The target is a universal stress protein from Dialister.

Target sequence: METKKILVPVDGSEPANRAFHIALDLAAKDKAEVTLIDVVDANDMLYATSKVMISPEFYTTIKRKGKELITKLEKEIPESIPHSTEIHVGLPGQMIASVAKEGHFDLIIMGNSGKGALDAFVTGSVSQYVIHHANCPVMIVK

Starting nanobody, numbered sequentially along the chain: QVQLVESGGGLVQAEGSLRLSCLVSGDTSILFIMGWYRQAPGKQREFVARINFFDEKYYADSVRGRFTISKDNSKKTLYLQMGSLQPEDTAVYYCRLFFLGDYWGQGTQVTVSS

Predicted structure:
Amino acid sequence: METKKILVPVDGSEPANRAFHIALDLAAKDKAEVTLIDVVDANDMLYATSKVMISPEFYTTIKRKGKELITKLEKEIPESIPHSTEIHVGLPGQMIASVAKEGHFDLIIMGNSGKGALDAFVTGSVSQYVIHHANCPVMIVK
Amino acid sequence: QVQLVESGGGLVQAEGSLRLSCLVSGDTSILFIMGWYRQAPGKQREFVARINFFDEKYYADSVRGRFTISKDNSKKTLYLQMGSLQPEDTAVYYCRLFFLGDYWGQGTQVTVSS
Repeated sequence: METKKILVPVDGSEPANRAFHIALDLAAKDKAEVTLIDVVDANDMLYATSKVMISPEFYTTIKRKGKELITKLEKEIPESIPHSTEIHVGLPGQMIASVAKEGHFDLIIMGNSGKGALDAFVTGSVSQYVIHHANCPVMIVK
Repeated sequence: QVQLVESGGGLVQAEGSLRLSCLVSGDTSILFIMGWYRQAPGKQREFVARINFFDEKYYADSVRGRFTISKDNSKKTLYLQMGSLQPEDTAVYYCRLFFLGDYWGQGTQVTVSS
């Protein structure tokens, strides 16, 4: 099976960054396209909204922060590699699996995110959820 | 708990238009990611359109340019404006919400006659 569409979850961690670079190498070799996806964890949003009123400034800030990571990574993508980007708010594992299925992605390449103790109330890791629920191969990068 | 109720389906002739609505009720004040999916007889449910928290819109290739997704957070309502309808658009249309879970409506029938 020839790989044509690669989905790359990003979160600013080193494993996600290594996964991103591996995805670029594969895309160049296989002439595939890359989609970067950043999912703002809805649990983090719920904690923030319980402390702060929803305002236009809040919306703008969340969007800006999400775009900063994506924009930085986009600058590293060679012009020869077609790409797109998606920014969402939701449950990261569920969102990644849904986007991969709905966009007919051939491969997910993601970091073995070491989401820390601050995410202690989230059951299971994002990578573990994606491995169990994705409809396509998943490459985990340590 | 969250409930989704679709409306606006019906019978329409080819090249016609319909507007679907999806009312969200329950204990959510924020619509994170919502979408429309459809299932034709004998086929798997397929993605139609999605709108995220930032109002960014995504469409299946088969409906791009003909359908428009939108939402009204104050009314807790998701919309799908369907134009240039063809018989191939005949399906049950479902509303979906991603919010600390995966919620689906019961569906609304859209039938496009030739």

All structures and binding outcomes described here come from computer prediction, not from measurement.

The first mutant changes I to A at position 33, R to L at position 50 and G to S at position 101. In the starting binder, I33 in CDR1 rests on target H88, V89 and M95, R50 in CDR2 forms salt bridges with target E86 and E102, and G101 in CDR3 grazes target L91 and Q94. Together the mutations are predicted to make the binder less sticky, and they are dropped. The mutant cannot be placed reliably on the target, so its contacts are unknown. Losing both a charge partner and hydrophobic bulk is a plausible cause.

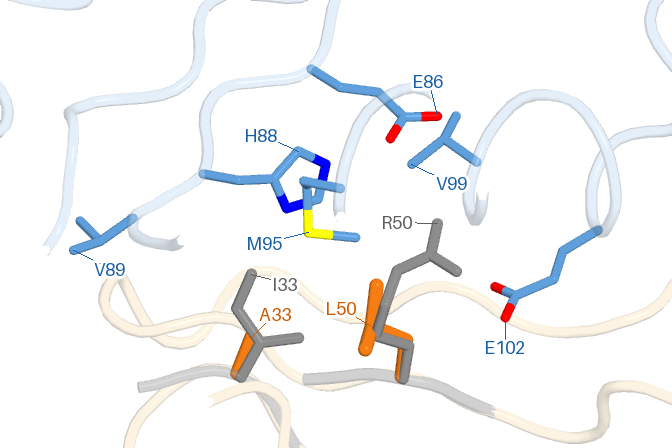
Binder R to L at position 50 and I to A at position 33, overlaid on the earlier pose near target E86, H88, M95 and E102, with old side chains gray, new ones orange and target residues blue. In every panel, a dashed line is a polar contact in that particular model; the text follows the consensus of the predictions, so the two can differ.

The next mutant changes Y to K at position 58, L to F at position 100 and D to I at position 102. Binder Y58 in CDR2 lies against target E86 and H88, while in CDR3, L100 contacts target L46 and D102 skims target Q94. With these mutations, the binder is predicted to hold the target much more firmly, and it becomes the current lead. F100 spans target A42, L46 and L91, I102 settles against target Q94, and K58 only brushes target E86. Elsewhere, binder N52 gains a hydrogen bond to target H88, while binder I33 loses touch with that residue. Fuller hydrophobic coverage by CDR3 probably helps, though the three effects cannot be separated.

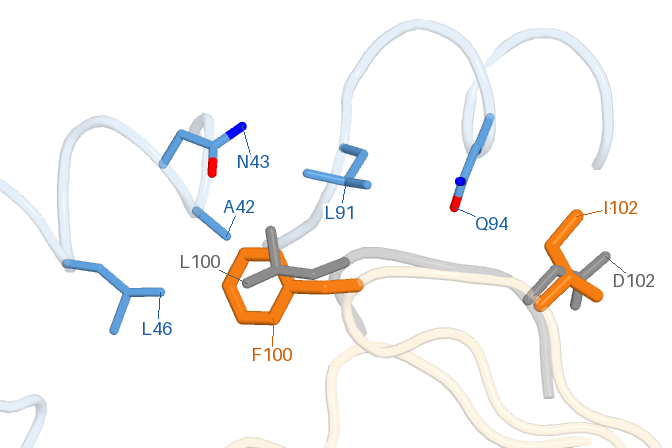
Binder L to F at position 100 and D to I at position 102, with target A42, N43, L46, L91 and Q94.

I to L at position 33 alters a CDR1 side chain that now rests on target M95. The predicted verdict is an improved binder, and this mutant takes over as the current lead. L33 touches the same methionine, so the contacts do not explain the gain. Leucine branches farther from the backbone and may simply fit better.

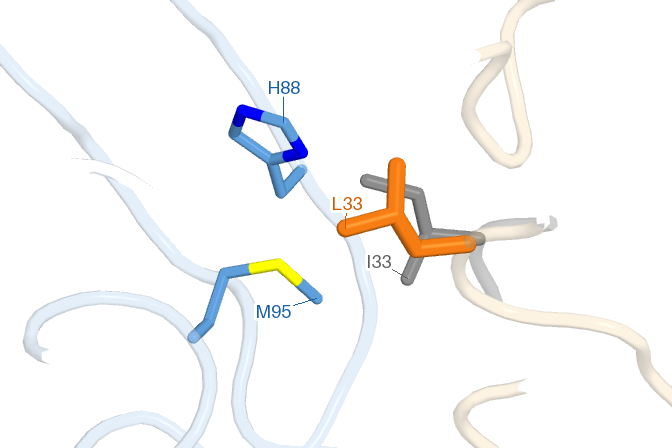
Binder I to L at position 33, with target H88 and M95.

E to D at position 56 comes paired with F to L at position 98. Binder E56 in CDR2 hardly reaches target I87, and F98 in CDR3 lies on target Q94, M95 and S98. Computed binding strength is higher than for the current lead, so both mutations are carried forward. D56 forms a salt bridge with target K63, and L98 retains target Q94 and M95. The backbone of binder G101 gains a hydrogen bond to target Q94, while binder R96 loses one to target S98. The new charge pair, a closer seating of CDR3, or both could be responsible.

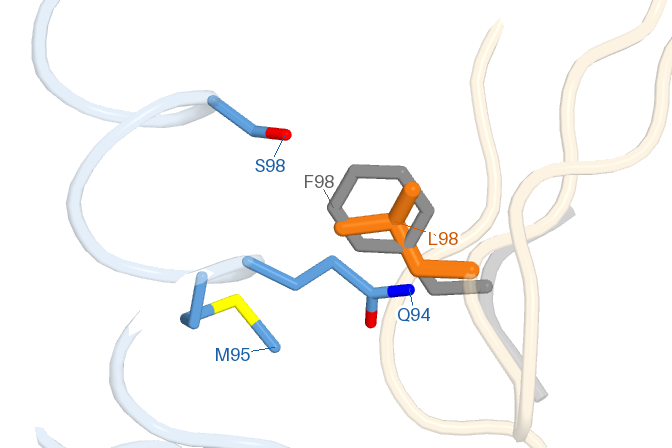
Binder F to L at position 98, with target Q94, M95 and S98.

Another pair is F to L at position 32 and N to S at position 52. Binder F32 in CDR1 covers target A42, V89, G90 and L91, and N52 in CDR2 hydrogen-bonds to target H88 and the backbone of target I87. The predicted binding call is a loss, and the current lead stands. L32 keeps only target V89, S52 makes neither hydrogen bond, and binder D56 loses its salt bridge. Both replacements seem too small to do the work of the originals.

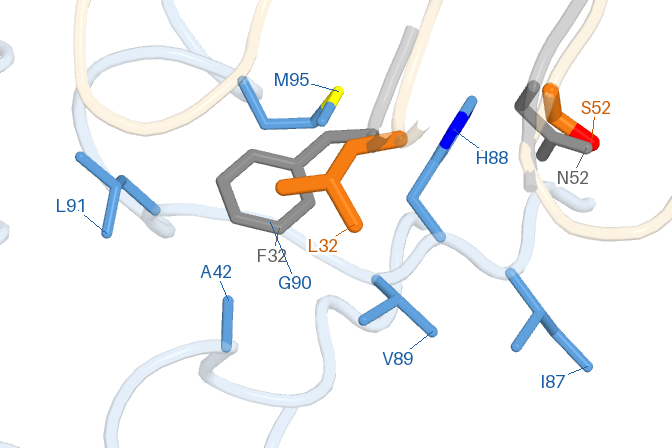
Binder F to L at position 32 and N to S at position 52, with target A42, I87, H88, V89, G90, L91 and M95.

F to Q at position 54 replaces a CDR2 ring nestled among target I62, K63, I87, H88 and V89. In the prediction, this renders the binder far less sticky, and it is not kept. Q54 touches only target K63, and the binder shifts, losing the N52 hydrogen bond to target H88 and the D56 salt bridge. Binder F53 picks up target I62 and I87, evidently without making up the loss. This largely hydrophobic site appears to need a nonpolar anchor, which a polar amide cannot supply.

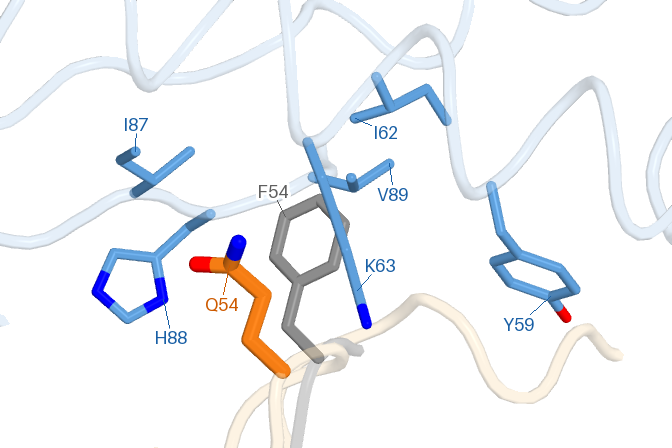
Binder F to Q at position 54, with target Y59, I62, K63, I87, H88 and V89.

F to S at position 99 affects a CDR3 residue that hydrogen-bonds to target Q94 through its backbone. With serine, the binder is expected to hold the target about as firmly, so the current lead stays. S99 only grazes target L91 and Q94. Binder G101 also loses its bond to target Q94, while binder R96 regains its bond to target S98. The ring seems dispensable, and the exchanged bonds may roughly offset each other.

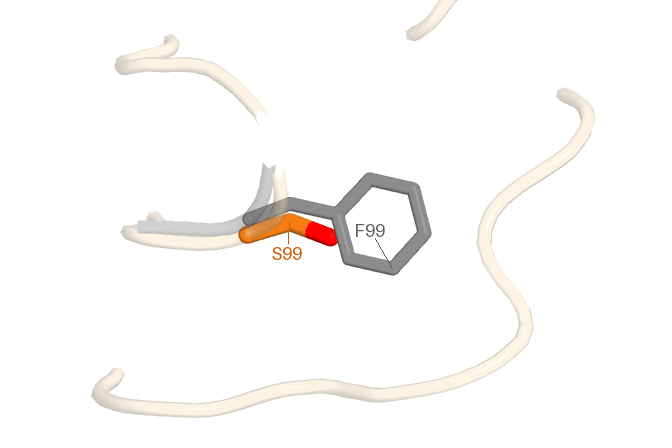
Binder F to S at position 99, with no target residue near enough to draw.

M to L at position 34 changes a CDR1 residue with no consistent target contact. The computed verdict is an equivalent binder, and the mutation is set aside. L34 also stays off the target, which probably explains the lack of effect.

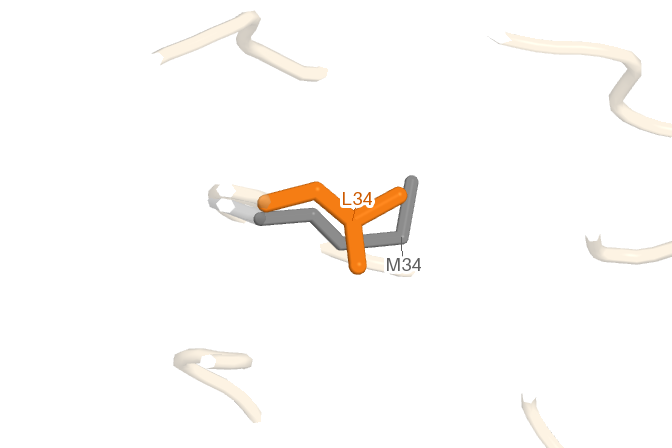
Binder M to L at position 34, with no target residue in drawing range.

S to L at position 29 is combined with F to V at position 53. Binder S29 in CDR1 has no stable partner, and F53 in CDR2 leans on target Y59 and V89. Predicted binding strength is about level with the current lead, which remains in place. L29 reaches target I54 and V53 keeps both partners, though binder F54 loses target I62. A small hydrophobic side chain seems sufficient at position 53.

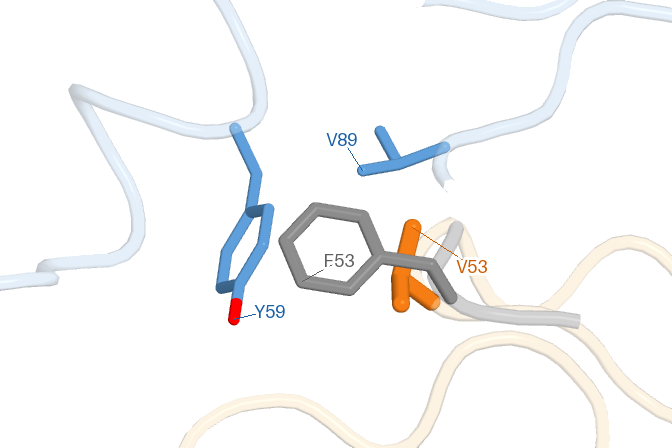
Binder F to V at position 53, with target Y59 and V89.

A related mutant has S to L at position 29, F to V at position 53 and F to S at position 99. In the current lead, these residues respectively lack a partner, contact target Y59 and V89, and bond through the backbone to target Q94. The modelled binding call is essentially no change, and none is adopted. V53 and S99 behave as before, but L29 finds no lasting contact, suggesting that its earlier touch on target I54 is incidental.

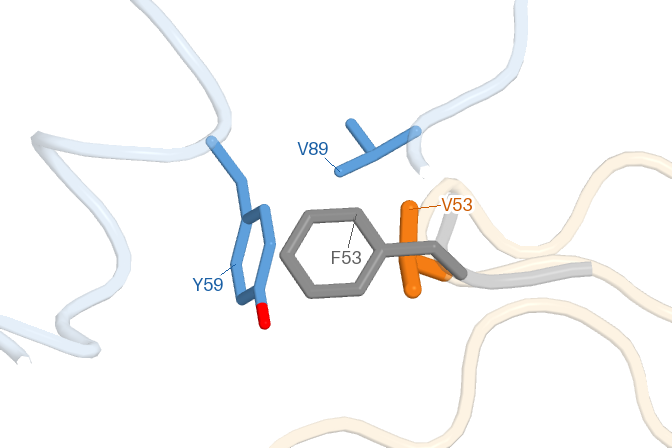
Binder F to V at position 53 in the triple mutant, with target Y59 and V89.

The next set is D to P at position 56, L to A at position 98 and F to L at position 99. Binder D56 pairs with target K63, L98 rests on target Q94 and M95, and the F99 backbone bonds to target Q94. These mutations are predicted to leave the binder much less sticky and are discarded. No dependable bound structure emerges. Since position 99 tolerates serine, the likelier causes are the proline, which removes a charge and constrains CDR2, and the reduced bulk at position 98.

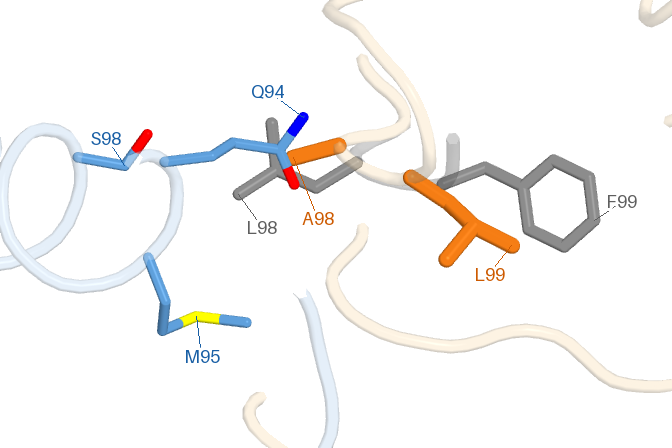
Binder L to A at position 98 and F to L at position 99, overlaid on the earlier pose with target Q94, M95 and S98.

T to V at position 28 alters a CDR1 residue that does not regularly meet the target. With valine, the modelled binder holds on about as firmly, and the current lead is retained. V28 finds no partner either, so the added hydrophobicity apparently goes unused.

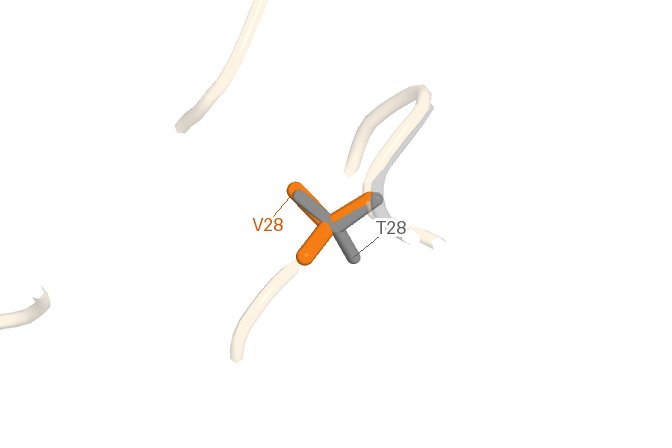
Binder T to V at position 28, with no target residue close enough to show.

I to L at position 30 accompanies G in place of F at position 99. Binder I30 in CDR1 contacts target I54, and F99 makes its backbone bond to target Q94. The predicted verdict is a comparable binder, and neither mutation is kept. L30 preserves the contact, while G99 brings the same exchange of hydrogen bonds as serine. This supports the idea that the side chain at position 99 contributes little.

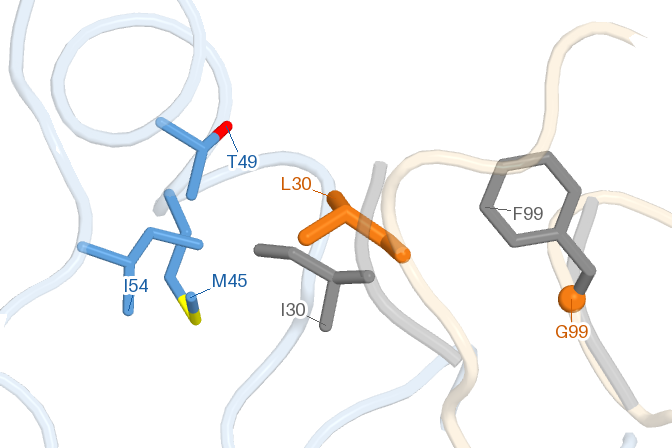
Binder I to L at position 30 and F to G at position 99, with target M45, T49 and I54.

L to W at position 98 changes the CDR3 side chain lying on target Q94 and M95. Computed binding strength is lower than for the current lead, so leucine stays. W98 contacts target Q94, S98 and E102 and hydrogen-bonds to that serine, but it leaves target M95, and binder G101 loses its bond to target Q94. The bulky ring may trade a useful hydrophobic contact for more polar surroundings while unsettling the loop.

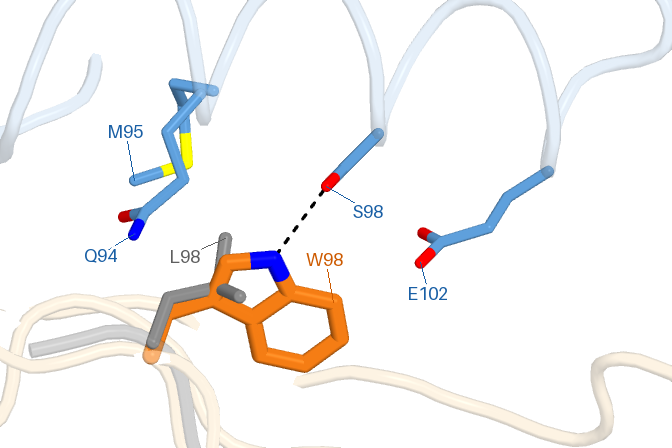
Binder L to W at position 98, with target Q94, M95, S98 and E102.

F to I at position 53 revisits the CDR2 residue against target Y59 and V89. The predicted binding call is little or no change, and the current lead stands. Like valine, I53 keeps both partners while binder F54 loses target I62. An aromatic ring appears unnecessary here.

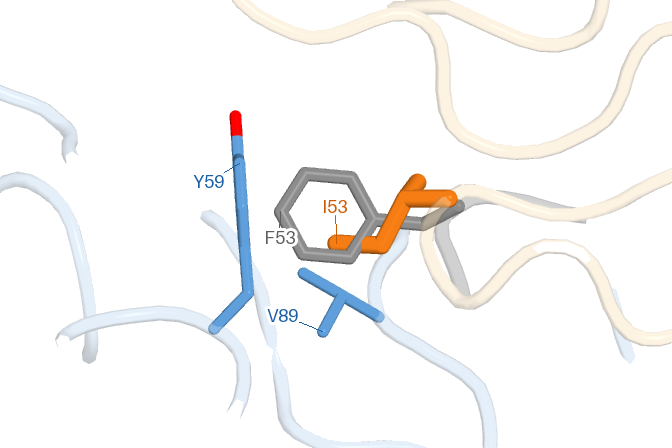
Binder F to I at position 53, with target Y59 and V89.

F to D at position 53, D to Q at position 56 and I to Y at position 102 arrive together. The original binder residues contact target Y59 and V89, target K63, and target Q94, respectively. The combination is predicted to make the binder less sticky and is not carried forward. D53 hydrogen-bonds to target Y59 and takes over the salt bridge to target K63, but gives up target V89. Q56 bonds to the backbone of target T85 and I87, and Y102 stays on target Q94. The new polar bonds may not repay the lost hydrophobic contact and the cost of shedding water, though no single mutation can be blamed.

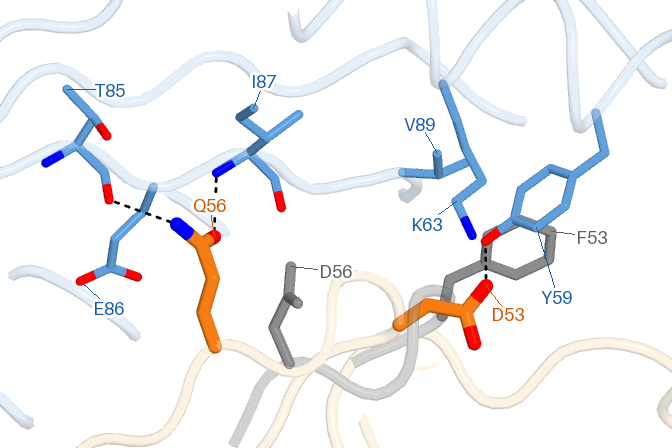
Binder F to D at position 53 and D to Q at position 56, with target Y59, K63, T85, E86, I87 and V89.

S to L at position 29, on its own, replaces the CDR1 serine that has no regular partner. With leucine, the binder is expected to hold the target about as firmly, and the mutation is left out. L29 merely brushes target L46. Its inconsistent contacts across mutants suggest a position at the rim of the interface.

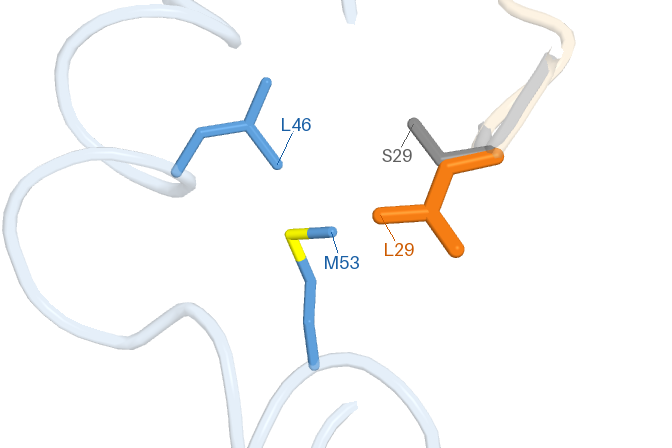
Binder S to L at position 29, with target L46 and M53.

The best design overall is the current lead, which is predicted to bind far better than the starting nanobody. It carries L33, D56, K58, L98, F100 and I102.

Final sequence: QVQLVESGGGLVQAEGSLRLSCLVSGDTSILFLMGWYRQAPGKQREFVARINFFDDKKYADSVRGRFTISKDNSKKTLYLQMGSLQPEDTAVYYCRLLFFGIYWGQGTQVTVSS

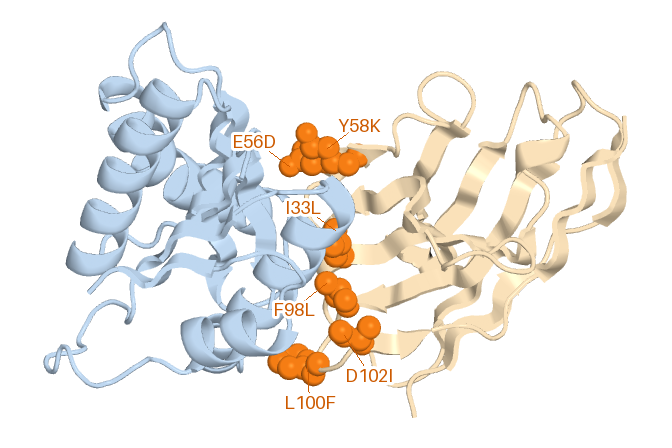
The final complex, with the target pale blue, the binder pale orange and side chains that differ from the start as orange spheres.

For this target, the predictions favor hydrophobic anchors bordered by well-placed polar partners. The clearest anchor is binder F54, among target I62, K63, I87, H88 and V89. Binder F32 and F100 spread their rings over the patch around target A42 and L91, and I102 lies on target Q94, although these are only varied alongside other mutations. Against target M95, leucine is the favored binder residue at position 33 and, less certainly, at position 98. Position 53 accepts phenylalanine, valine or isoleucine.

The favored design also pairs binder R50 with target E86 and E102, binder R96 and Y37 with target E102, binder D56 with target K63, and binder N52 with target I87 and H88. None of these polar contacts is tested alone.

The predictions argue against glutamine at binder position 54 and tryptophan at position 98. They also disfavor combinations that shrink positions 32 and 52, strip down positions 33 and 50, pair proline at 56 with alanine at 98, or include aspartate at 53. The substitutions tried at positions 28, 29, 30 and 34, and serine or glycine at 99, make little predicted difference.